The site on this DUF2442 domain-containing protein posed a mixed chemical problem: a binder had to satisfy the backbone hydrogen-bonding groups of a strand while fitting against neighbouring helices that carried both nonpolar and acidic side chains.

Target sequence: MRKILSCEFNMDTACVELRLDDGTLLSIDCTAVENEVANSMYQRSELDWLIYNDPLAYAELVLNGEPQKYLKEVTNYKHLNN

Starting nanobody sequence: DVQLVESGGGLVQPGGSLRLSCAASGFISSLKAMGWFRQAPGKEREFIGAITISGDITYYAISERGRFTISRDNSKNTLYLQMNSLRPEDTAVYYCAAIREIKDIPFVESDVDYWGQGTLVTVSS

Predicted complex (target, then binder):
């Protein structure tokens, strides 16, 4: 993937928007991602936290990572340590 | 196999708007993305933008930002291209494209597995 020059959450469109160094624009529909990968309100809240607090980490998770696997690991960890 | 049928092309005045449609049929479960390319006379086919089948990621060439919007109706397997503020240099044949595997970004012509027949858009006063 090309180098990311900027990454912002656009509250009006509910999208994380990226600009790449080759001029390409990417738009990640955060609602669509949550509907696809999150299986609980807790998992949705984890994604929401990333969107608002670290949109770059959110984008890297969605584009290059395994978001369902991440969400299962985070929820399992908190469950075990409760 | 996948069939792609474009519609909505035609003659439009500068500053006008046009909405292109692309209906997909056949083995559409094999697809990962759909998008739009265009080819002006004497030029190579150029990428406009694409959207994943799930609709979660949309890609645009930067020169088209703000004027063109890509969307998809999952229930009808139909891809749309909304074009606003059209200029004479937008005159081209517009092609719907379907992609089975997302390898790298941005998409190039060799990434496309299925093409539509094209629909002509002419922007002229």

All structures and binding outcomes here were computed, not measured. Numbering is sequential along each chain, rather than by an antibody scheme.

In the starting design, the first running best, binder residues Asp56 and Thr58 in CDR2 and Tyr60 and Ile62 in the framework made backbone hydrogen bonds with target Asp29, Ser27, Leu25 and Gly23, respectively. Each candidate was made by changing the running best and was compared with it.

## Candidate 1: Pro106Ile

Pro106Ile, in CDR3, left predicted binding about unchanged. The proline had rested against target Asp22, whereas isoleucine met the nonpolar Leu20 and Leu26 in a different binding pose. This apparently better chemical match brought no net gain and was not kept.

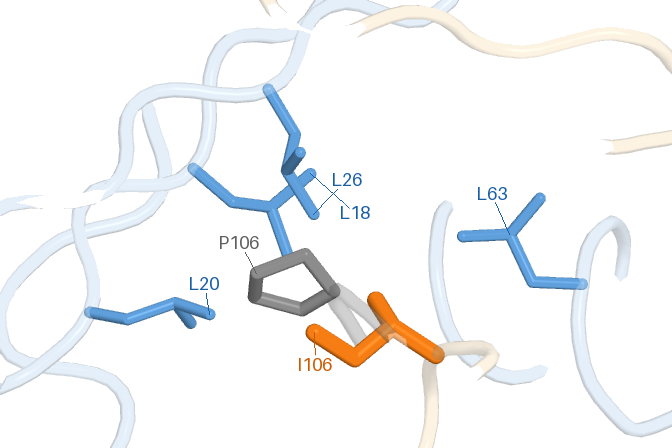
Pro106Ile near target Leu20 and Leu26, overlaid in the new pose, with the old side chain gray, the new one orange and target residues blue. Each close-up shows one of several predicted models, with close polar atoms joined by dashes; the text goes by what most predictions agree on, which may be fewer bonds.

## Candidate 2: Ile57Leu

The CDR2 change Ile57Leu reduced predicted binding. Isoleucine had only grazed target Leu26, Ser27, Ile28, Val62 and Leu63, and the leucine variant could not be placed reliably. Such light contacts did not explain the loss.

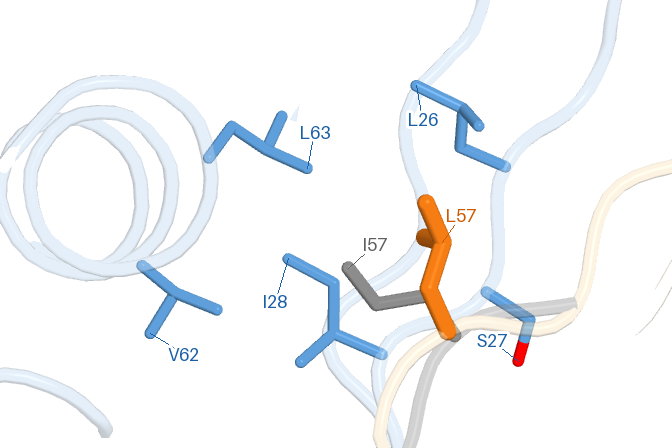
Ile57Leu laid onto the earlier pose, near target Leu26, Ile28 and Leu63.

## Candidate 3: Thr58Pro

With Thr58Pro, the design ranked about the same. Proline lacks a backbone amide hydrogen, and the bond to target Ser27 disappeared, leaving a faint contact with Asp29. The binder adopted another pose, which may have compensated. Threonine stayed.

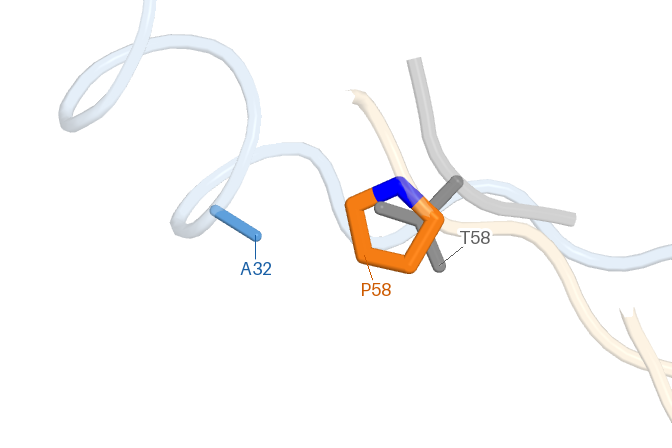
Thr58Pro near target Ala32, overlaid in the new pose.

## Candidate 4: Gly55Asp

Predicted affinity was essentially unchanged by Gly55Asp in CDR2. Glycine had brushed target Asp29 and Ala32, while aspartate lay against Pro67 with the binder docked differently. The starting design remained the running best.

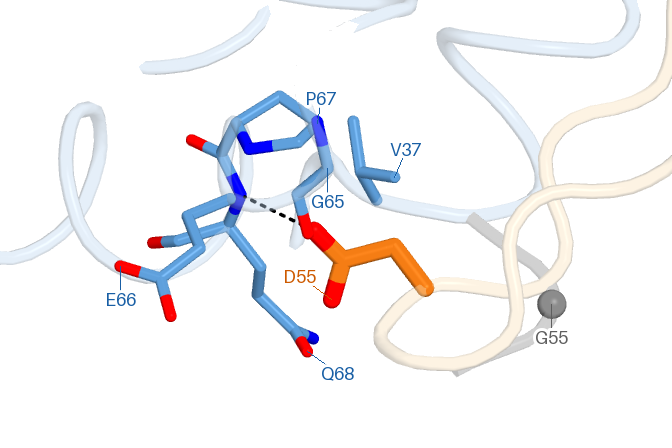
Gly55Asp near target Val37 and Pro67, overlaid in the new pose.

## Candidate 5: Ser54Asn, Asp56Ile, Ile105Ser

Together, Ser54Asn, Asp56Ile and Ile105Ser improved predicted binding. Binder Asp56 had held a negative charge near target Glu36. Isoleucine packed against that residue while keeping the Asp29 backbone bond and the Ala32 and Val33 contacts. In the binder, Asn54 made no stable contact, Ser105 only grazed target Arg2, and framework Arg65 moved away from target Arg19 and Leu25.

Replacing a repelled charge with a nonpolar group plausibly helped, although no change was tested alone. All three entered the running best.

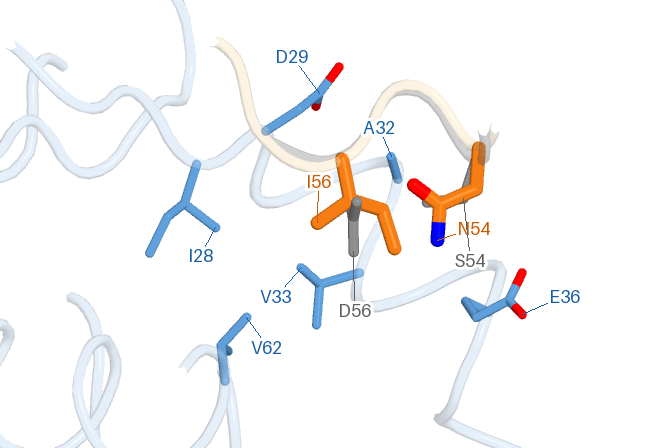
Asp56Ile and Ser54Asn with target Asp29, Ala32, Val33 and Glu36.

## Candidate 6: Ile56Thr, Ile57Asp

Combining Ile56Thr with Ile57Asp greatly reduced predicted binding. Binder Ile56 had covered target Ala32 and Val33, and Ile57 had leaned on target Leu26 and Leu63. No dependable pose emerged, perhaps because burying polar groups, especially a carboxylate, against nonpolar surface is costly.

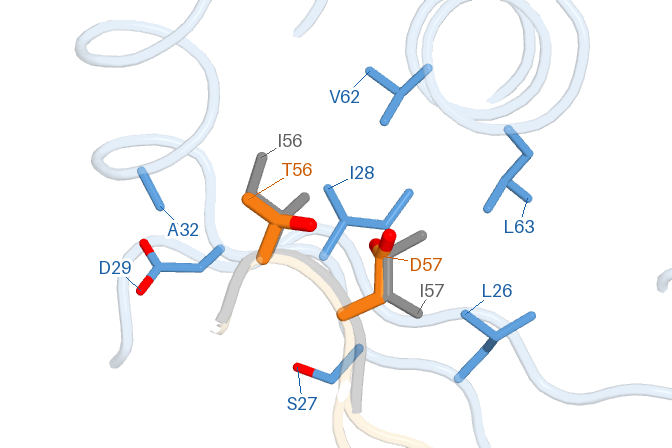
Ile56Thr and Ile57Asp laid onto the earlier pose, near target Leu26, Ala32 and Leu63.

## Candidate 7: Thr58Asn, Asp104Glu, Pro106Trp

The candidate carrying Thr58Asn, Asp104Glu and Pro106Trp ranked far lower. Previously, the threonine had bonded to target Ser27, the CDR3 aspartate had skimmed Met1 and Arg2, and the proline had packed against Arg2. Without a trustworthy new pose, the loss could not be traced to any one change.

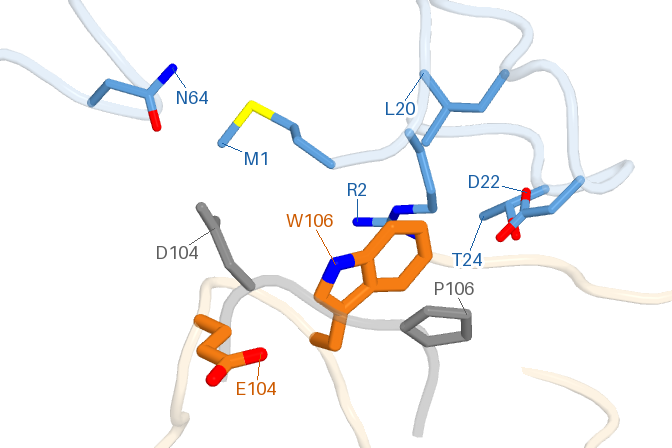
Pro106Trp and Asp104Glu laid onto the earlier pose, near target Met1 and Arg2.

## Candidate 8: Thr58Phe, Pro106Trp

Predicted affinity was much lower with Thr58Phe and Pro106Trp. Both rings reached target Leu63, and tryptophan also touched Arg2 and Leu20, but the pose shifted. Despite new packing elsewhere, binder positions 58 and 56 lost their backbone bonds to target Ser27 and Asp29, and Ile56 left target Ala32 and Glu36. The added bulk seemingly could not repay the broken strand pairing.

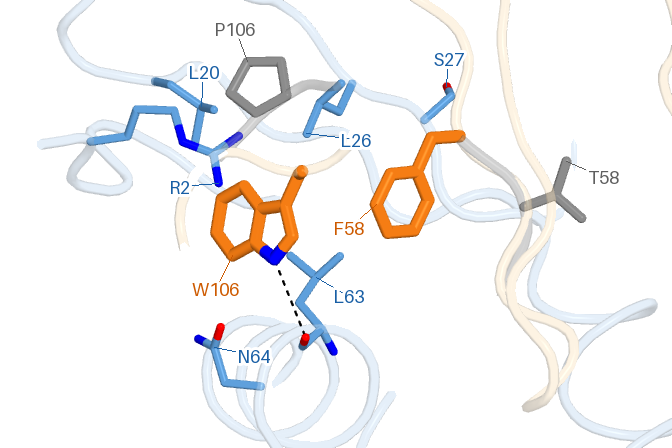
Pro106Trp and Thr58Phe with target Arg2, Leu20 and Leu63, overlaid in the new pose.

## Candidate 9: Ile56Val

Ile56Val made no appreciable difference to predicted binding. Valine, one carbon smaller, kept the backbone bond to target Asp29 and the Ala32 contact but lost Val33 and Glu36. New packing by binder Asn54 on target Glu36, and binder Arg65 on target Leu25, may have offset this. Isoleucine was retained.

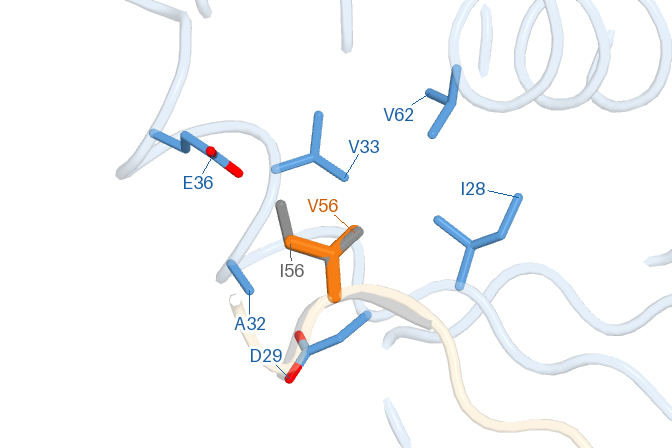
Ile56Val with target Asp29, Ala32, Val33 and Glu36.

## Candidate 10: Ile56Lys, Thr58Asp, Asp104Thr

Predicted binding fell sharply with Ile56Lys, Thr58Asp and Asp104Thr. Binder positions 56 and 58 had paired with the target strand, while 104 had been peripheral. The variant had no convincing placement. Two new charges in the pairing segment were a possible cause, but the contacts could not establish it.

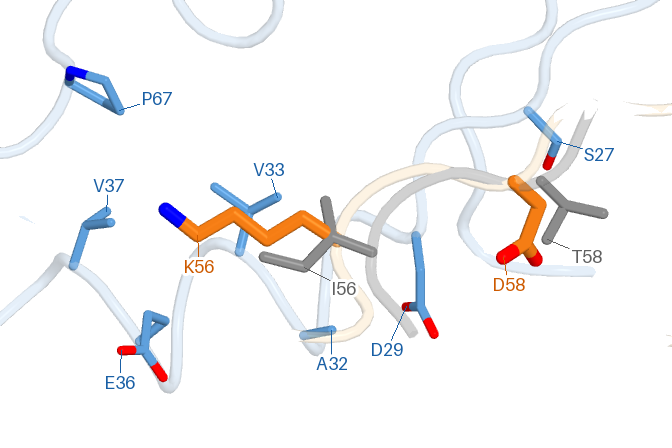
Ile56Lys and Thr58Asp with target Ser27, Asp29 and Glu36.

## Candidate 11: Ile56Leu, Tyr59Glu

The CDR2 pair Ile56Leu and Tyr59Glu ranked far below the running best. The isoleucine had contacted the target helix at Ala32, and the tyrosine had covered target Leu26. The new pose was uncertain. Glutamate would be a poor partner for that leucine, though its effect was not isolated.

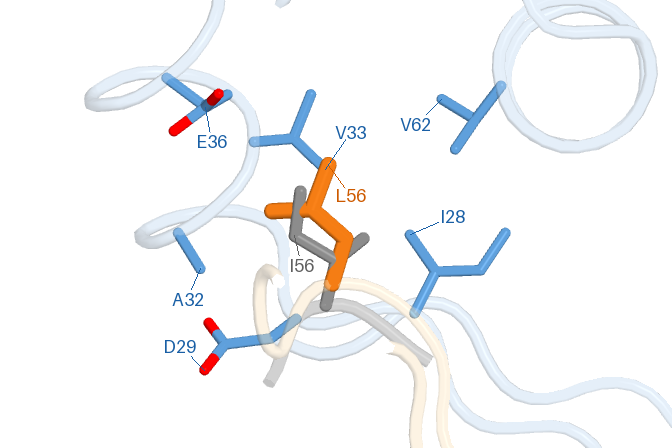
Ile56Leu with target Ala32, Val33 and Glu36.

## Candidate 12: Ile57Leu, Pro106Gly

Ile57Leu with Pro106Gly gave higher predicted affinity. Leucine kept the contacts with target Leu26 and Leu63 and added Ile28, while glycine retained only a trace of proline's contact with target Arg2. Leucine's branching may have fitted this nonpolar patch better. However, Ile57Leu alone had ranked lower in the starting design, so any benefit apparently depended on Gly106 or the earlier changes. This candidate became the running best.

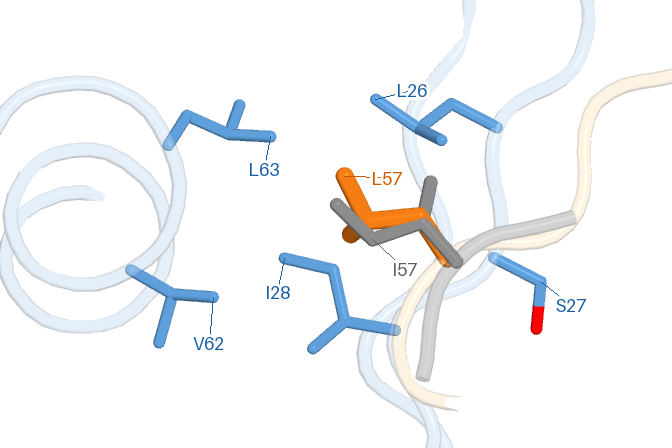
Ile57Leu with target Leu26, Ile28 and Leu63.

## Candidate 13: Asn54Thr, Ile56Lys

Asn54Thr and Ile56Lys lowered predicted affinity. Lysine preserved isoleucine's contacts and added a salt bridge to target Glu36, while threonine lost asparagine's glancing contacts with Ala32 and Glu36. Binder Arg65 also regained target Leu25. The salt bridge may not have repaid the cost of stripping water from the charges, although either change could have contributed.

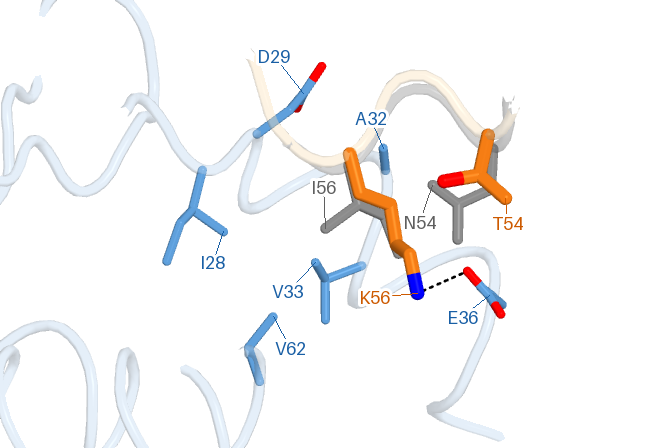
Ile56Lys and Asn54Thr with target Ala32, Val33 and Glu36.

## Candidate 14: Ile56Leu, Tyr59Leu, Gly106Leu

With Ile56Leu, Tyr59Leu and Gly106Leu, the design ranked lower. Binder position 56 lost its packing against target Glu36, position 59 still met target Thr24 and Leu26, and position 106 only brushed the target. Binder Ser105 gained a backbone hydrogen bond to target Arg2. A poorer fit in CDR2 may have outweighed that gain.

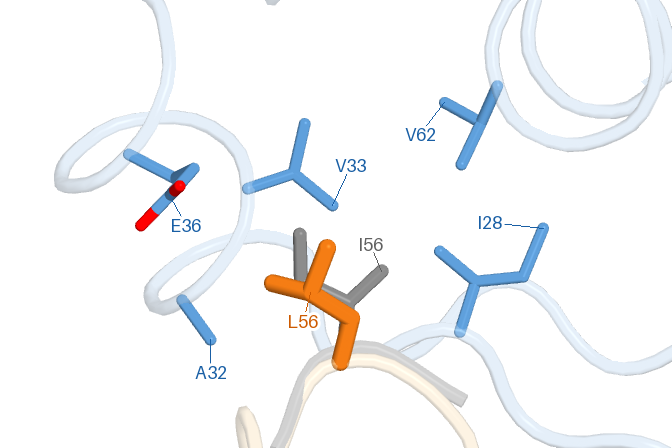
Ile56Leu with target Ile28, Ala32, Val33 and Glu36.

## Candidate 15: Ile56Trp

Predicted binding improved with Ile56Trp. Tryptophan kept the backbone bond to target Asp29 and the packing against Ala32, Val33 and Glu36, extended to Val37, Val62 and Pro67, and hydrogen-bonded to Glu36. Its broad ring and NH donor probably suited this nonpolar surface with its acidic neighbour. The gain belonged to this single change, which was carried forward.

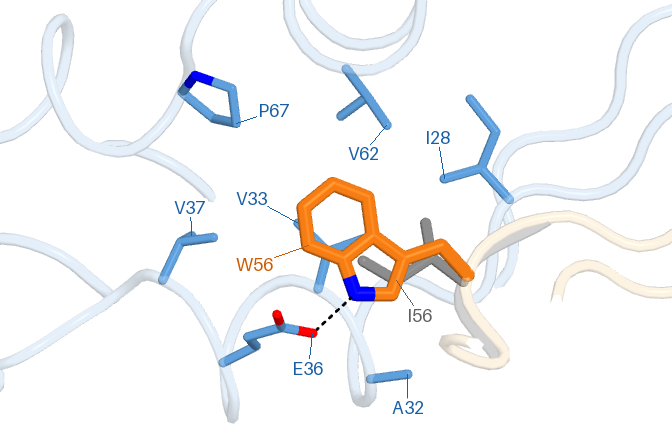
Ile56Trp with target Glu36, Val37, Val62 and Pro67.

## Candidate 16: Trp56Met, Leu57Ser, Gly106Glu

Trp56Met, Leu57Ser and Gly106Glu together reduced predicted binding severely. The tryptophan had spanned the target helices and the leucine had met target Leu26, Ile28 and Leu63, while the glycine had hardly made contact. No reliable pose remained, possibly because both nonpolar anchors shrank at once.

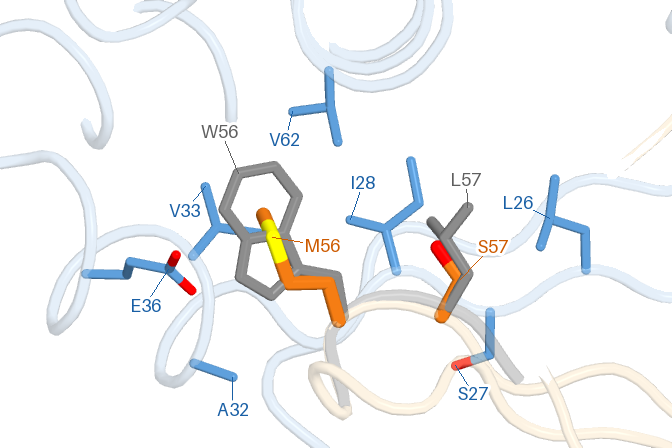
Trp56Met and Leu57Ser laid onto the earlier pose, near target Leu26, Ile28 and Val33.

## Candidate 17: Trp56Met

On its own, Trp56Met ranked lower. Methionine held the backbone bond to target Asp29 and the contacts with Ala32, Val33 and Glu36, but lost Val37, Val62, Pro67 and the Glu36 hydrogen bond. A flexible nonpolar chain apparently could not replace the ring's reach and donor.

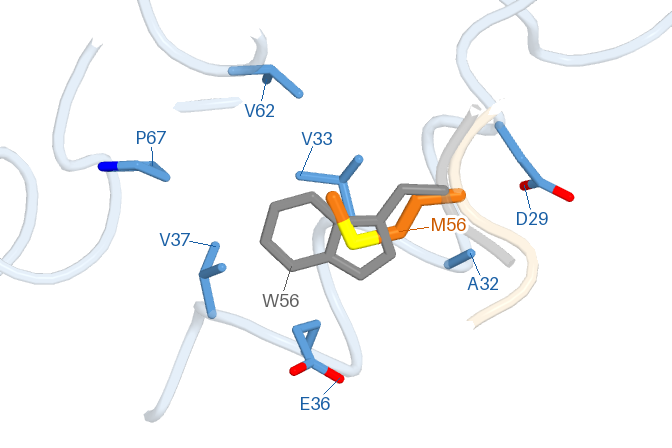
Trp56Met with target Glu36, Val37, Val62 and Pro67.

## What the predictions favored

The best design overall was candidate 15, which ranked far above the start and carried Ser54Asn, Asp56Trp, Ile57Leu, Ile105Ser and Pro106Gly.

Final sequence: DVQLVESGGGLVQPGGSLRLSCAASGFISSLKAMGWFRQAPGKEREFIGAITINGWLTYYAISERGRFTISRDNSKNTLYLQMNSLRPEDTAVYYCAAIREIKDSGFVESDVDYWGQGTLVTVSS

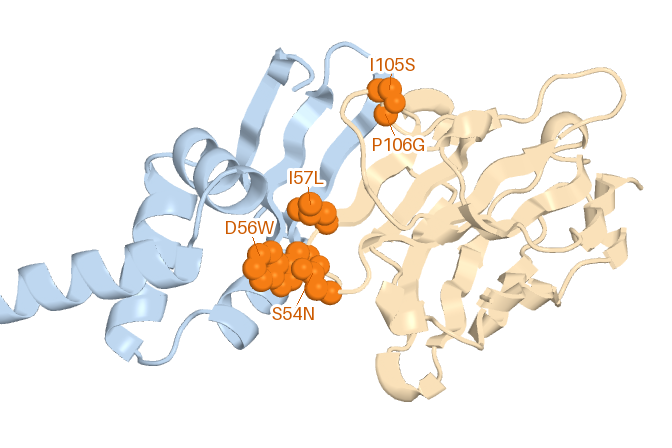
The final complex, with the target pale blue, the binder pale orange and side chains that differ from the start as orange spheres.

Its confidently predicted interface rested on backbone pairing between binder positions 56, 58, 60 and 62 and the target strand. Along that segment, the predictions favored tryptophan at 56, covering the helices and bonding to target Glu36, and a branched nonpolar residue at 57, leucine in this background, against target Leu26, Ile28 and Leu63. They also favored retaining Thr58, and Tyr59 over target Thr24 and Leu26. Binder Ile62 and Arg65 packed against target Leu25 but were never varied. Small residues sufficed at CDR3 positions 105 and 106.

The predictions disfavored charges at binder positions 56 to 59 and small polar residues at 57, although that evidence came from combined changes. They also argued against paired bulky rings at 58 and 106: added packing was favored where the backbone pairing survived.